User: A glutamate in ribosomal RNA large subunit methyltransferase H takes hydrogen bonds directly from the backbone of a 64-residue minibinder. What surrounds it?

The target: MKITLLNMGKISDSYLKEGIEKYFGRLKHYTQIEIHDLELPAKWQKLPPLELKKKEADLQLKWIEKADCVVLLDESGRQFGSLEFSTFIQQKQLQSIRHLMFVSGGSWGFDTTIYEKAHLKISLSKMTFPHHLVRLIFLEQLYRAFTLLRNEPYHNA

The starting binder: MRTPEQLSDEEKLAIRVAKSFARKHIPARADEVARRATEKFQSQPESDLDILEAIEVFQEVKAE

In silico complex, binder last:
């Protein structure tokens, strides 16, 4: 199973880059994983929130249609503890999902068309995070999910 | 209870992330965020959700 994390915008903060590189590097040992940071042209970044989300959606939809299962990282989503998230990942593997995509939104969240195309929404915490922190917290949560799956009782051959 | 030197590299990274975020948003309290995140990790078993927990400390300090 391939996992993609699809984000809006690039990270410029050194502390976020350090954390992202650390957990992404670890995750490569557990699964096929990709991170894609989408960018709008500078001329569109000053649009009002509703119009900005529509432009972001045009980019996001091109990627979302490639995936078998699309999960939004959204405050209104179902909240998972670490064990529940690890079970979710395991269930997608058992369902033979070839491409699992997690999508984080821009500063204003998601356009309606993205909510309509997504299969699921999950929340990483009861608290609201600035959108650029969501991707780091997600990678930590995903890493924990894979370490939990490896700690399951082994079966004798 | 672990000493600060016994904290994992992951916990130390999480404290730096929370402190750096606090410097941007509540600079006068950034050292307090780091101290409280350190004390939190010292007082609990290791978890692999260190960044999330350190950011929770930042949010608590900001709300005060």
């Amino acid at each position: 199973m391939k996992i993609t994390l699809l984000n809006m915008g690039k990270i410029s903060d050194s502390y976020l880059k350090e954390g992202i590189e650390k957990y992404f590097g670890r995750l490569k040992h557990y699964t096929q994983i990709e991170i894609h940071d989408l960018e709008l042209p500078a001329k569109w970044q000053k649009l009002p929130p509703l119009e900005l989300k529509k432009k972001e959606a045009d980019l996001q939809l091109k990627w979302i249609e490639k995936a078998d299962c699309v999960v939004l990282l959204d405050e209104s989503g179902r909240q998972f503890g670490s064990l529940e998230f690890s079970t979710f990942i395991q269930q997608k593997q058992l369902q033979s999902i070839r491409h699992l995509m997690f999508v984080s939104g821009g500063s204003w969240g998601f356009d309606t068309t993205i909510y309509e195309k997504a299969h699921l929404k999950i929340s990483l915490s009861k608290m609201t995070f600035p959108h650029h922190l969501v991707r780091l917290i997600f990678l930590e949560q995903l890493y924990r999910a894979f370490t939990l799956l490896r700690n399951e009782p082994y079966h004798n051959a | 209870m672990r000493t600060p030197e016994q904290l994992s590299d992951e916990e130390k990274l999480a404290i730096r992330v929370a402190k750096s975020f606090a410097r941007k948003h509540i600079p006068a309290r950034a050292d307090e965020v780091a101290r409280r995140a350190t004390e939190k990790f010292q007082s609990q078993p290791e978890s692999d959700l260190d960044i999330l927990e350190a950011i929770e400390v930042f949010q608590e300090v900001k709300a005060e």

Expert: That is target Glu140, which meets the start of the binder's third helix. This helix continues over target Ile137, Phe129 and Met127, while the first helix pairs with charged target residues, including Glu18 and Arg26. All structures and outcomes here come from computation rather than experiment. The starting binder is the reference until a design outranks it.

User: What does binder Leu13 to Asn do?

Expert: Leu13, in the first helix, lies against target Glu18 and Lys22. The design ranks far lower, and no reliable bound arrangement is predicted. Asparagine may suit this helical position poorly, but there are no contacts to show why.

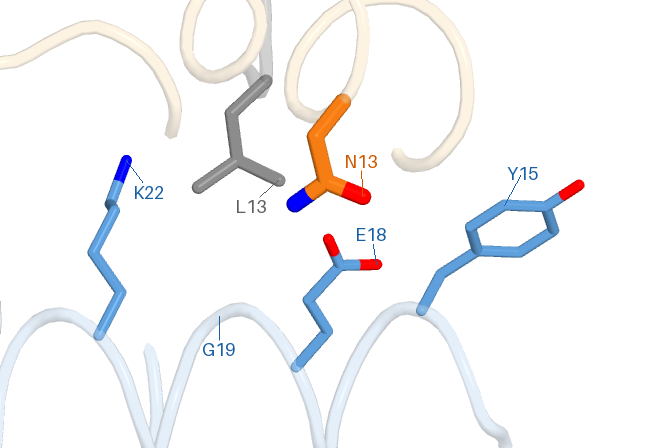
Leu13 to Asn, with the old side chain gray, the new one orange, and target residues, including Glu18 and Lys22, blue. Only one of the repeated predictions is pictured each time, with dashes for its possible hydrogen bonds; the text follows the consensus of the predictions, so the two can differ.

User: And Gln59 to Ala?

Expert: Gln59, in the third helix, touches target Met127 and hydrogen-bonds to the backbone of Thr128. The ranking hardly moves. Alanine only grazes Met127, so the hydrogen bond appears dispensable.

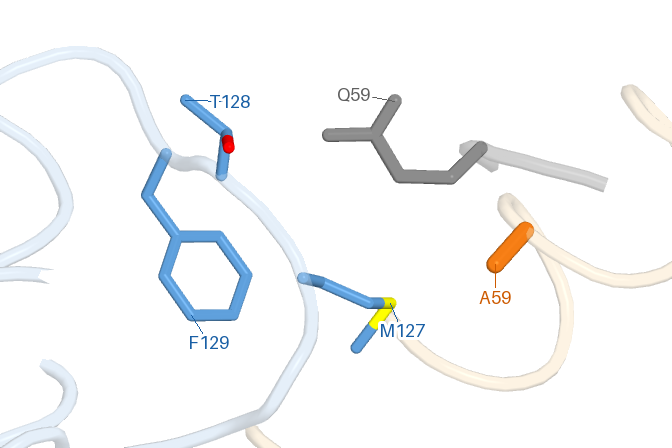
Gln59 to Ala beside target Met127, Thr128 and Phe129.

User: What about Leu52 to Trp?

Expert: Leu52, early in the third helix, rests on target Phe129 and Ile137, its backbone bonded to Glu140. This design ranks worse. Tryptophan keeps Ile137 and the bond but trades Phe129 for Ser125, perhaps because its double ring is too large to sit as leucine does.

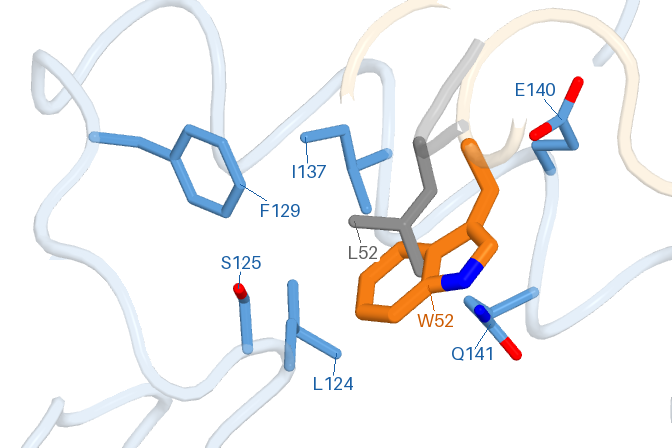
Leu52 to Trp among target Ser125, Phe129, Ile137 and Glu140.

User: How does Ile55 to Ala fare?

Expert: Ile55, a turn further along, contacts target Phe129 and Leu133. The design ranks far better and becomes the reference. Alanine keeps both partners, while binder Phe21, Ile51 and Phe58 gain target His132, Ile137 and Pro130, respectively. The smaller side chain probably lets both helices settle closer.

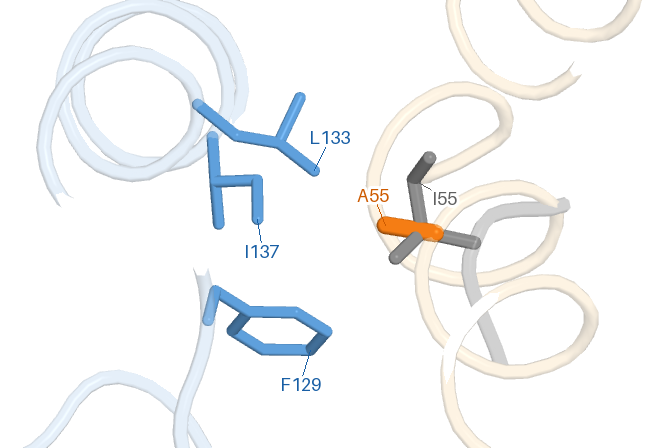
Ile55 to Ala against target Phe129, Leu133 and Ile137.

User: What happens with Glu10 to Ile?

Expert: Glu10, in the first helix, forms salt bridges with target Lys22 and Arg26. The design ranks level with the reference. Isoleucine lies against both and against Tyr23, so nonpolar contact may offset the lost charge pairing.

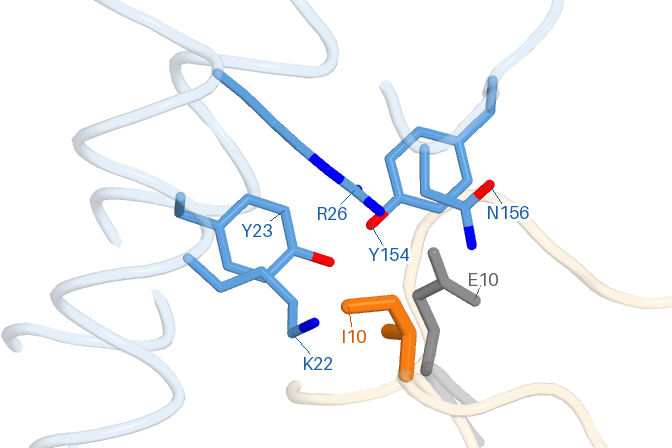
Glu10 to Ile near target Lys22, Tyr23 and Arg26.

User: And Arg16 to Asn, Asp48 to Ile and Ala55 to Arg together?

Expert: Arg16 touches target Tyr15 and pairs with Glu18, the loop residue Asp48 pairs with target Arg144, and Ala55 sits on target Phe129 and Leu133. The combination ranks far worse, with no dependable placement on the target. Arginine crowding the nonpolar patch at position 55 is plausible, though no substitution is isolated.

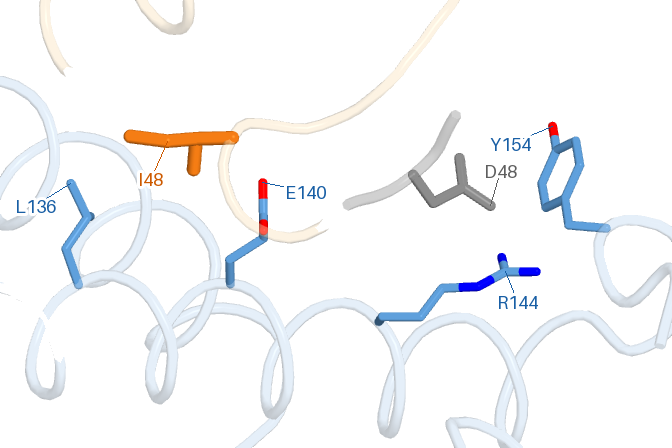
Asp48 to Ile, laid onto the earlier design's pose, near target Glu140, Arg144 and Tyr154.

User: What does Phe21 to Thr do?

Expert: Phe21, in the first helix, contacts target Leu16, Pro130, His132 and Leu133. The design ranks higher and is the new reference. Threonine only brushes Pro130 and Leu133. Lost contact does not explain a gain, though the ring may have been crowding this surface.

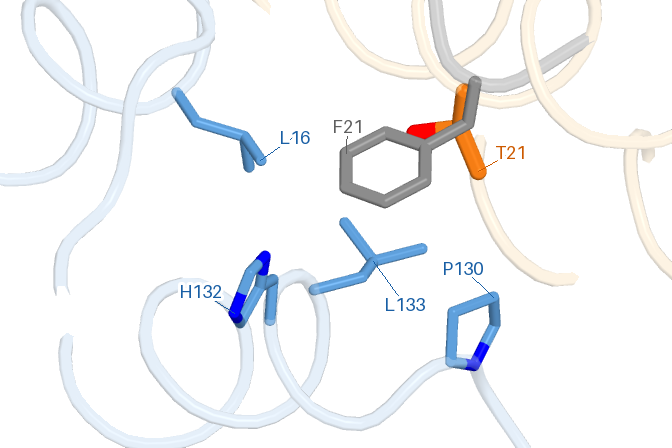
Phe21 to Thr facing target Leu16, Pro130, His132 and Leu133.

User: What about Asp48 to Gly, Phe58 to Leu and Glu60 to Leu?

Expert: Asp48 pairs with target Arg144 and touches Tyr154; in the third helix, Phe58 meets target Pro130 and Glu60 meets target Met127. The ranking is essentially unchanged. Gly48 loses the salt bridge, Leu58 has no lasting contact, and Leu60 keeps Met127. A salt bridge gained between binder Lys24 and target Asp13 may help compensate.

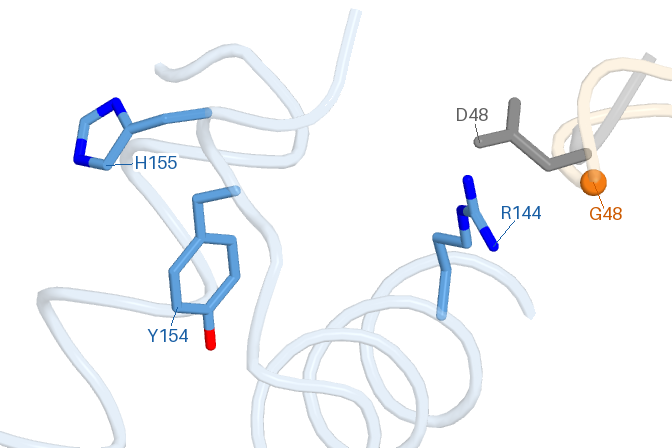
Asp48 to Gly beside target Arg144, Tyr154 and His155.

User: And Arg16 to Leu, Ser47 to Leu and Ile51 to His?

Expert: Arg16 contacts target Tyr15 and Glu18, and the loop residue Ser47 grazes target Tyr154. Ile51 nestles against target Leu136, Ile137 and Glu140, its backbone bonded to that glutamate. This design ranks much lower. Leu16 keeps only Tyr15, Leu47 finds no steady partner, and His51 touches target Tyr23 and Leu136 without the backbone bond. A polar ring may unseat the third helix, although the lost Glu18 salt bridge could also matter.

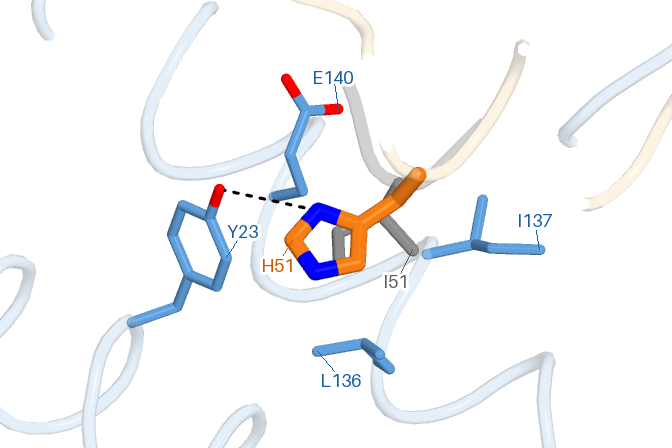
Ile51 to His among target Tyr23, Leu136, Ile137 and Glu140.

User: How do Val17 to Met, Ser47 to Tyr and Asp48 to Ile fare?

Expert: Val17, in the first helix, sits against target Tyr15 and Leu136. Ser47 and Asp48 lie by target Tyr154, with Asp48 also paired to target Arg144. The design ranks far worse, and its bound position is uncertain. Added bulk at any of the three positions could be responsible.

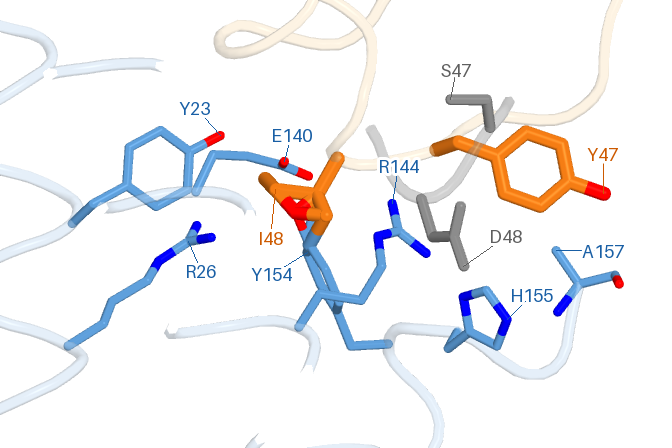
Asp48 to Ile and Ser47 to Tyr near target Arg144, Tyr154 and His155.

User: What about Val17 to Trp alone?

Expert: This replaces the same valine against target Tyr15 and Leu136. The design ranks far lower, and no convincing complex emerges. The space probably fits only a compact side chain, which would also be consistent with the methionine design.

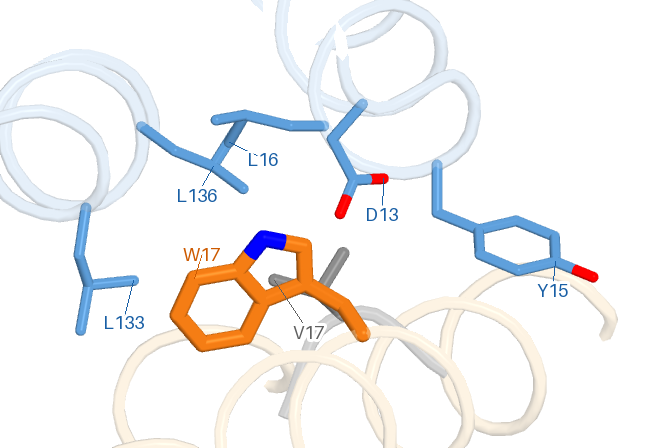
Val17 to Trp beside target Tyr15, Leu133 and Leu136.

User: And Glu10 to Asp, Asp50 to Pro and Gln59 to Ala?

Expert: Glu10 pairs with target Arg26 and touches Lys22 and His155. Asp50 bonds through its backbone to target Glu140, and Gln59 contacts target Met127, Thr128 and Phe129. The design ranks better, so all three enter the reference. Asp10 forms salt bridges with both Lys22 and Arg26, Pro50 lightly touches target Tyr23 and Glu140, and Ala59 keeps Met127 and Phe129. Proline removes a negative charge near Glu140 and may steady the start of the helix, but the credit cannot be assigned to one substitution.

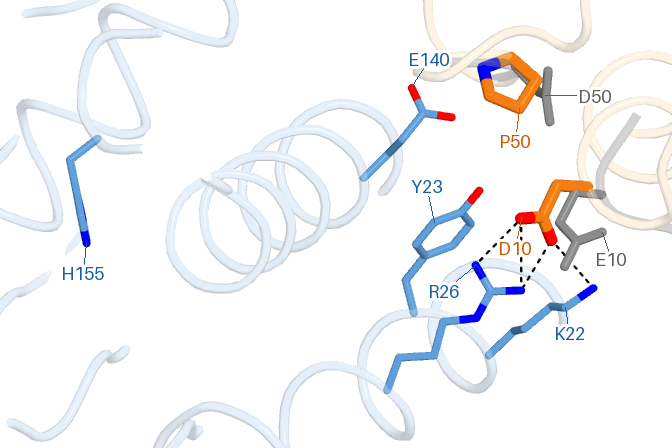
Glu10 to Asp and Asp50 to Pro with target Lys22, Tyr23, Arg26 and Glu140.

User: What happens with Asp10 to Glu, Thr21 to Leu and Glu60 to Trp?

Expert: Asp10 pairs with target Lys22 and Arg26, Thr21 skims target Tyr15, Pro130 and Leu133, and Glu60 touches target Met127. This combination ranks lower. Glu10 pairs only with Arg26, Leu21 presses on Tyr15 and Leu133, and Trp60 keeps Met127. Binder Ile51 and Ala55 both lose target Ile137, suggesting that the larger side chains together lift the third helix.

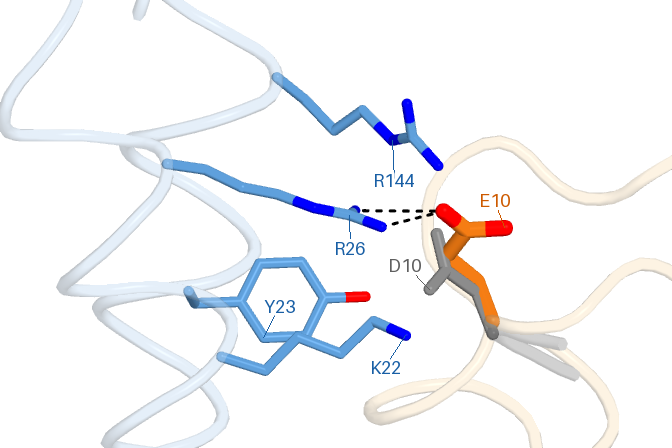
Asp10 to Glu near target Lys22, Tyr23 and Arg26.

User: What does Asp9 to Gly do?

Expert: Asp9, in the first helix, just reaches target Lys22. The design ranks about the same. Glycine makes equally faint contact, so this side chain seems to contribute little.

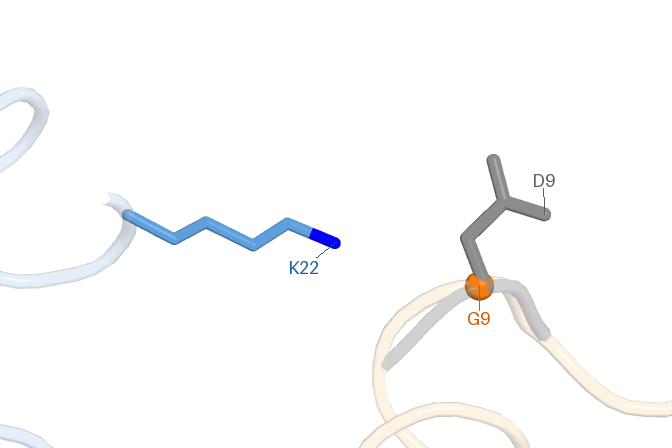
Asp9 to Gly beside target Lys22.

User: And Leu13 to Pro?

Expert: Leu13 now rests on target Glu18. The ranking holds steady. Proline grazes target Lys22, binder Arg16 loses its salt bridge, and binder Asp9 and Ser20 gain hydrogen bonds to target Lys22 and Asp13, respectively. Proline usually disrupts helices, and these contacts do not explain why it is tolerated when asparagine, in a different reference, is not.

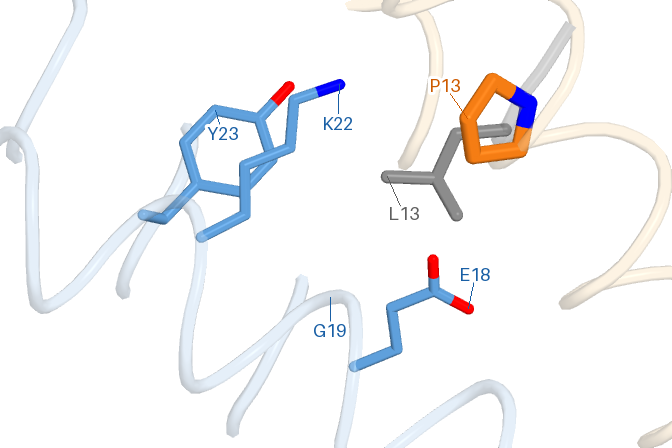
Leu13 to Pro near target Glu18, Gly19 and Lys22.

User: What about Asp48 to Asn, Leu52 to Tyr and Glu56 to Phe?

Expert: Asp48 pairs with target Arg144, and Leu52 rests on target Phe129 and Ile137. Glu56, in the third helix, hydrogen-bonds to target Ser125 and touches Met127 and Phe129. The design ranks alongside the reference. Asn48 still touches Arg144, Tyr52 meets Ser125 and Phe129 with its backbone bond intact, and Phe56 keeps Met127. Unlike tryptophan, tyrosine retains Phe129, which may be why it is accommodated.

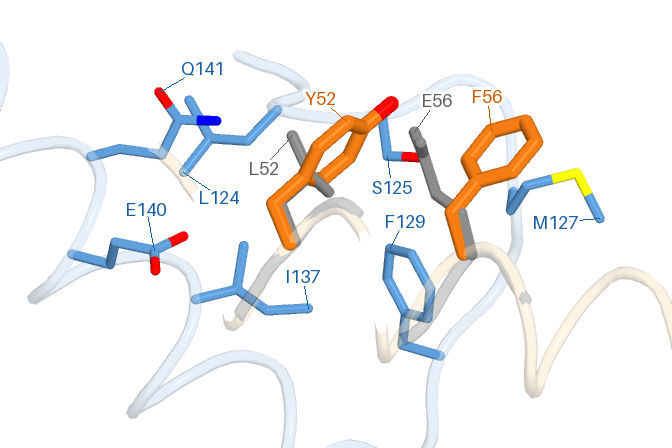
Leu52 to Tyr and Glu56 to Phe by target Ser125, Met127, Phe129 and Ile137.

User: How does Leu49 to Gln fare?

Expert: Leu49, in the loop, lies against target Glu140, Gln141 and Arg144. There is no clear change in rank. Glutamine hydrogen-bonds to Gln141, exchanging packing for a polar contact at little apparent cost.

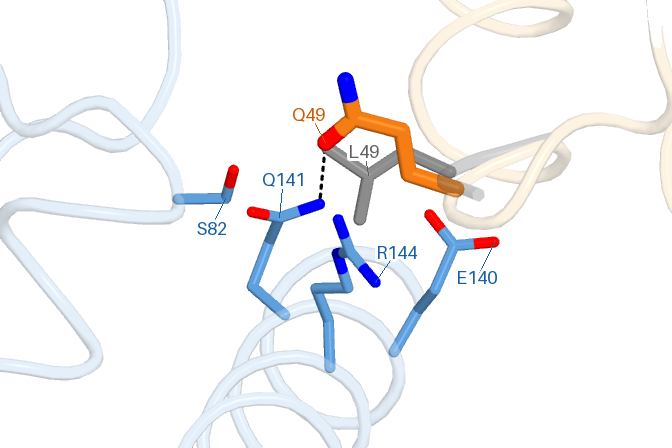
Leu49 to Gln near target Glu140, Gln141 and Arg144.

User: And Leu49 to Ala?

Expert: This trims the same leucine beside target Glu140, Gln141 and Arg144. The design again ranks on a par with the reference. Alanine scarcely reaches Glu140 and Gln141, suggesting that the leucine's packing adds little.

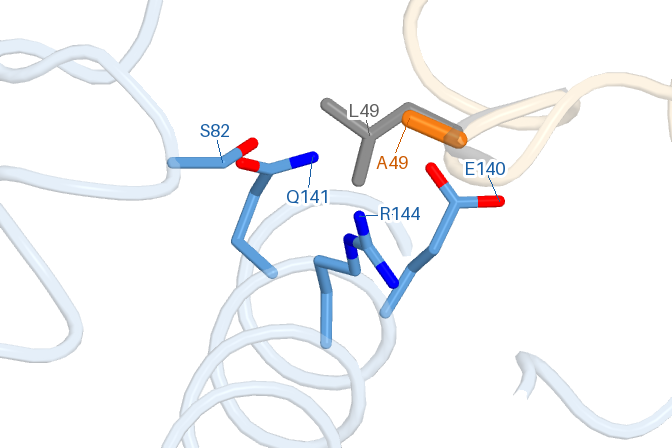
Leu49 to Ala near target Ser82, Glu140, Gln141 and Arg144.

User: Which design ranks highest overall?

Expert: The one combining Ile55 to Ala, Phe21 to Thr, Glu10 to Asp, Asp50 to Pro and Gln59 to Ala. It ranks far better than the start, with a confidently predicted interface.

Its sequence: MRTPEQLSDDEKLAIRVAKSTARKHIPARADEVARRATEKFQSQPESDLPILEAAEVFAEVKAE

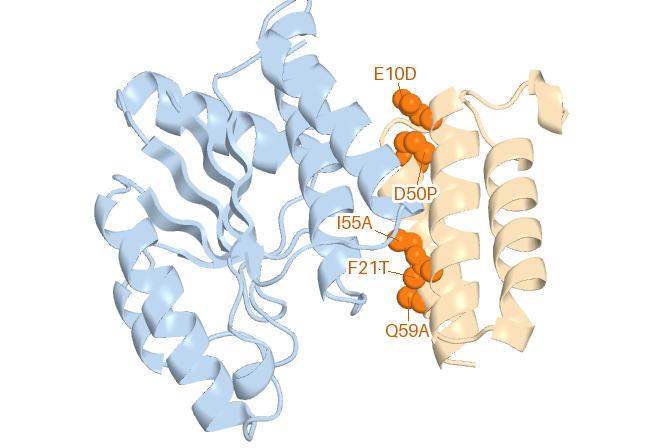
The whole final complex, with the target pale blue, the binder pale orange, and side chains that differ from the start as orange spheres.

User: What does this target want from a binder?

Expert: The predictions favor a close fit made with modest side chains. Binder Ile51 and Leu52 offer their backbone to target Glu140 and their nonpolar side chains to target Leu136, Ile137 and Phe129. Around them, the favored binder residues are a compact valine at 17, alanine at 55 and threonine at 21. Aspartate at 10, facing target Lys22 and Arg26, and proline at 50 are favored as part of a combination.

Binder positions 9, 49 and 59 appear forgiving, and the salt bridge from 48 seems optional, though both designs with isoleucine there rank far worse. The predictions argue against tryptophan at 17 or 52, asparagine at 13, bulk at 21 or 55 and, less certainly, histidine at 51.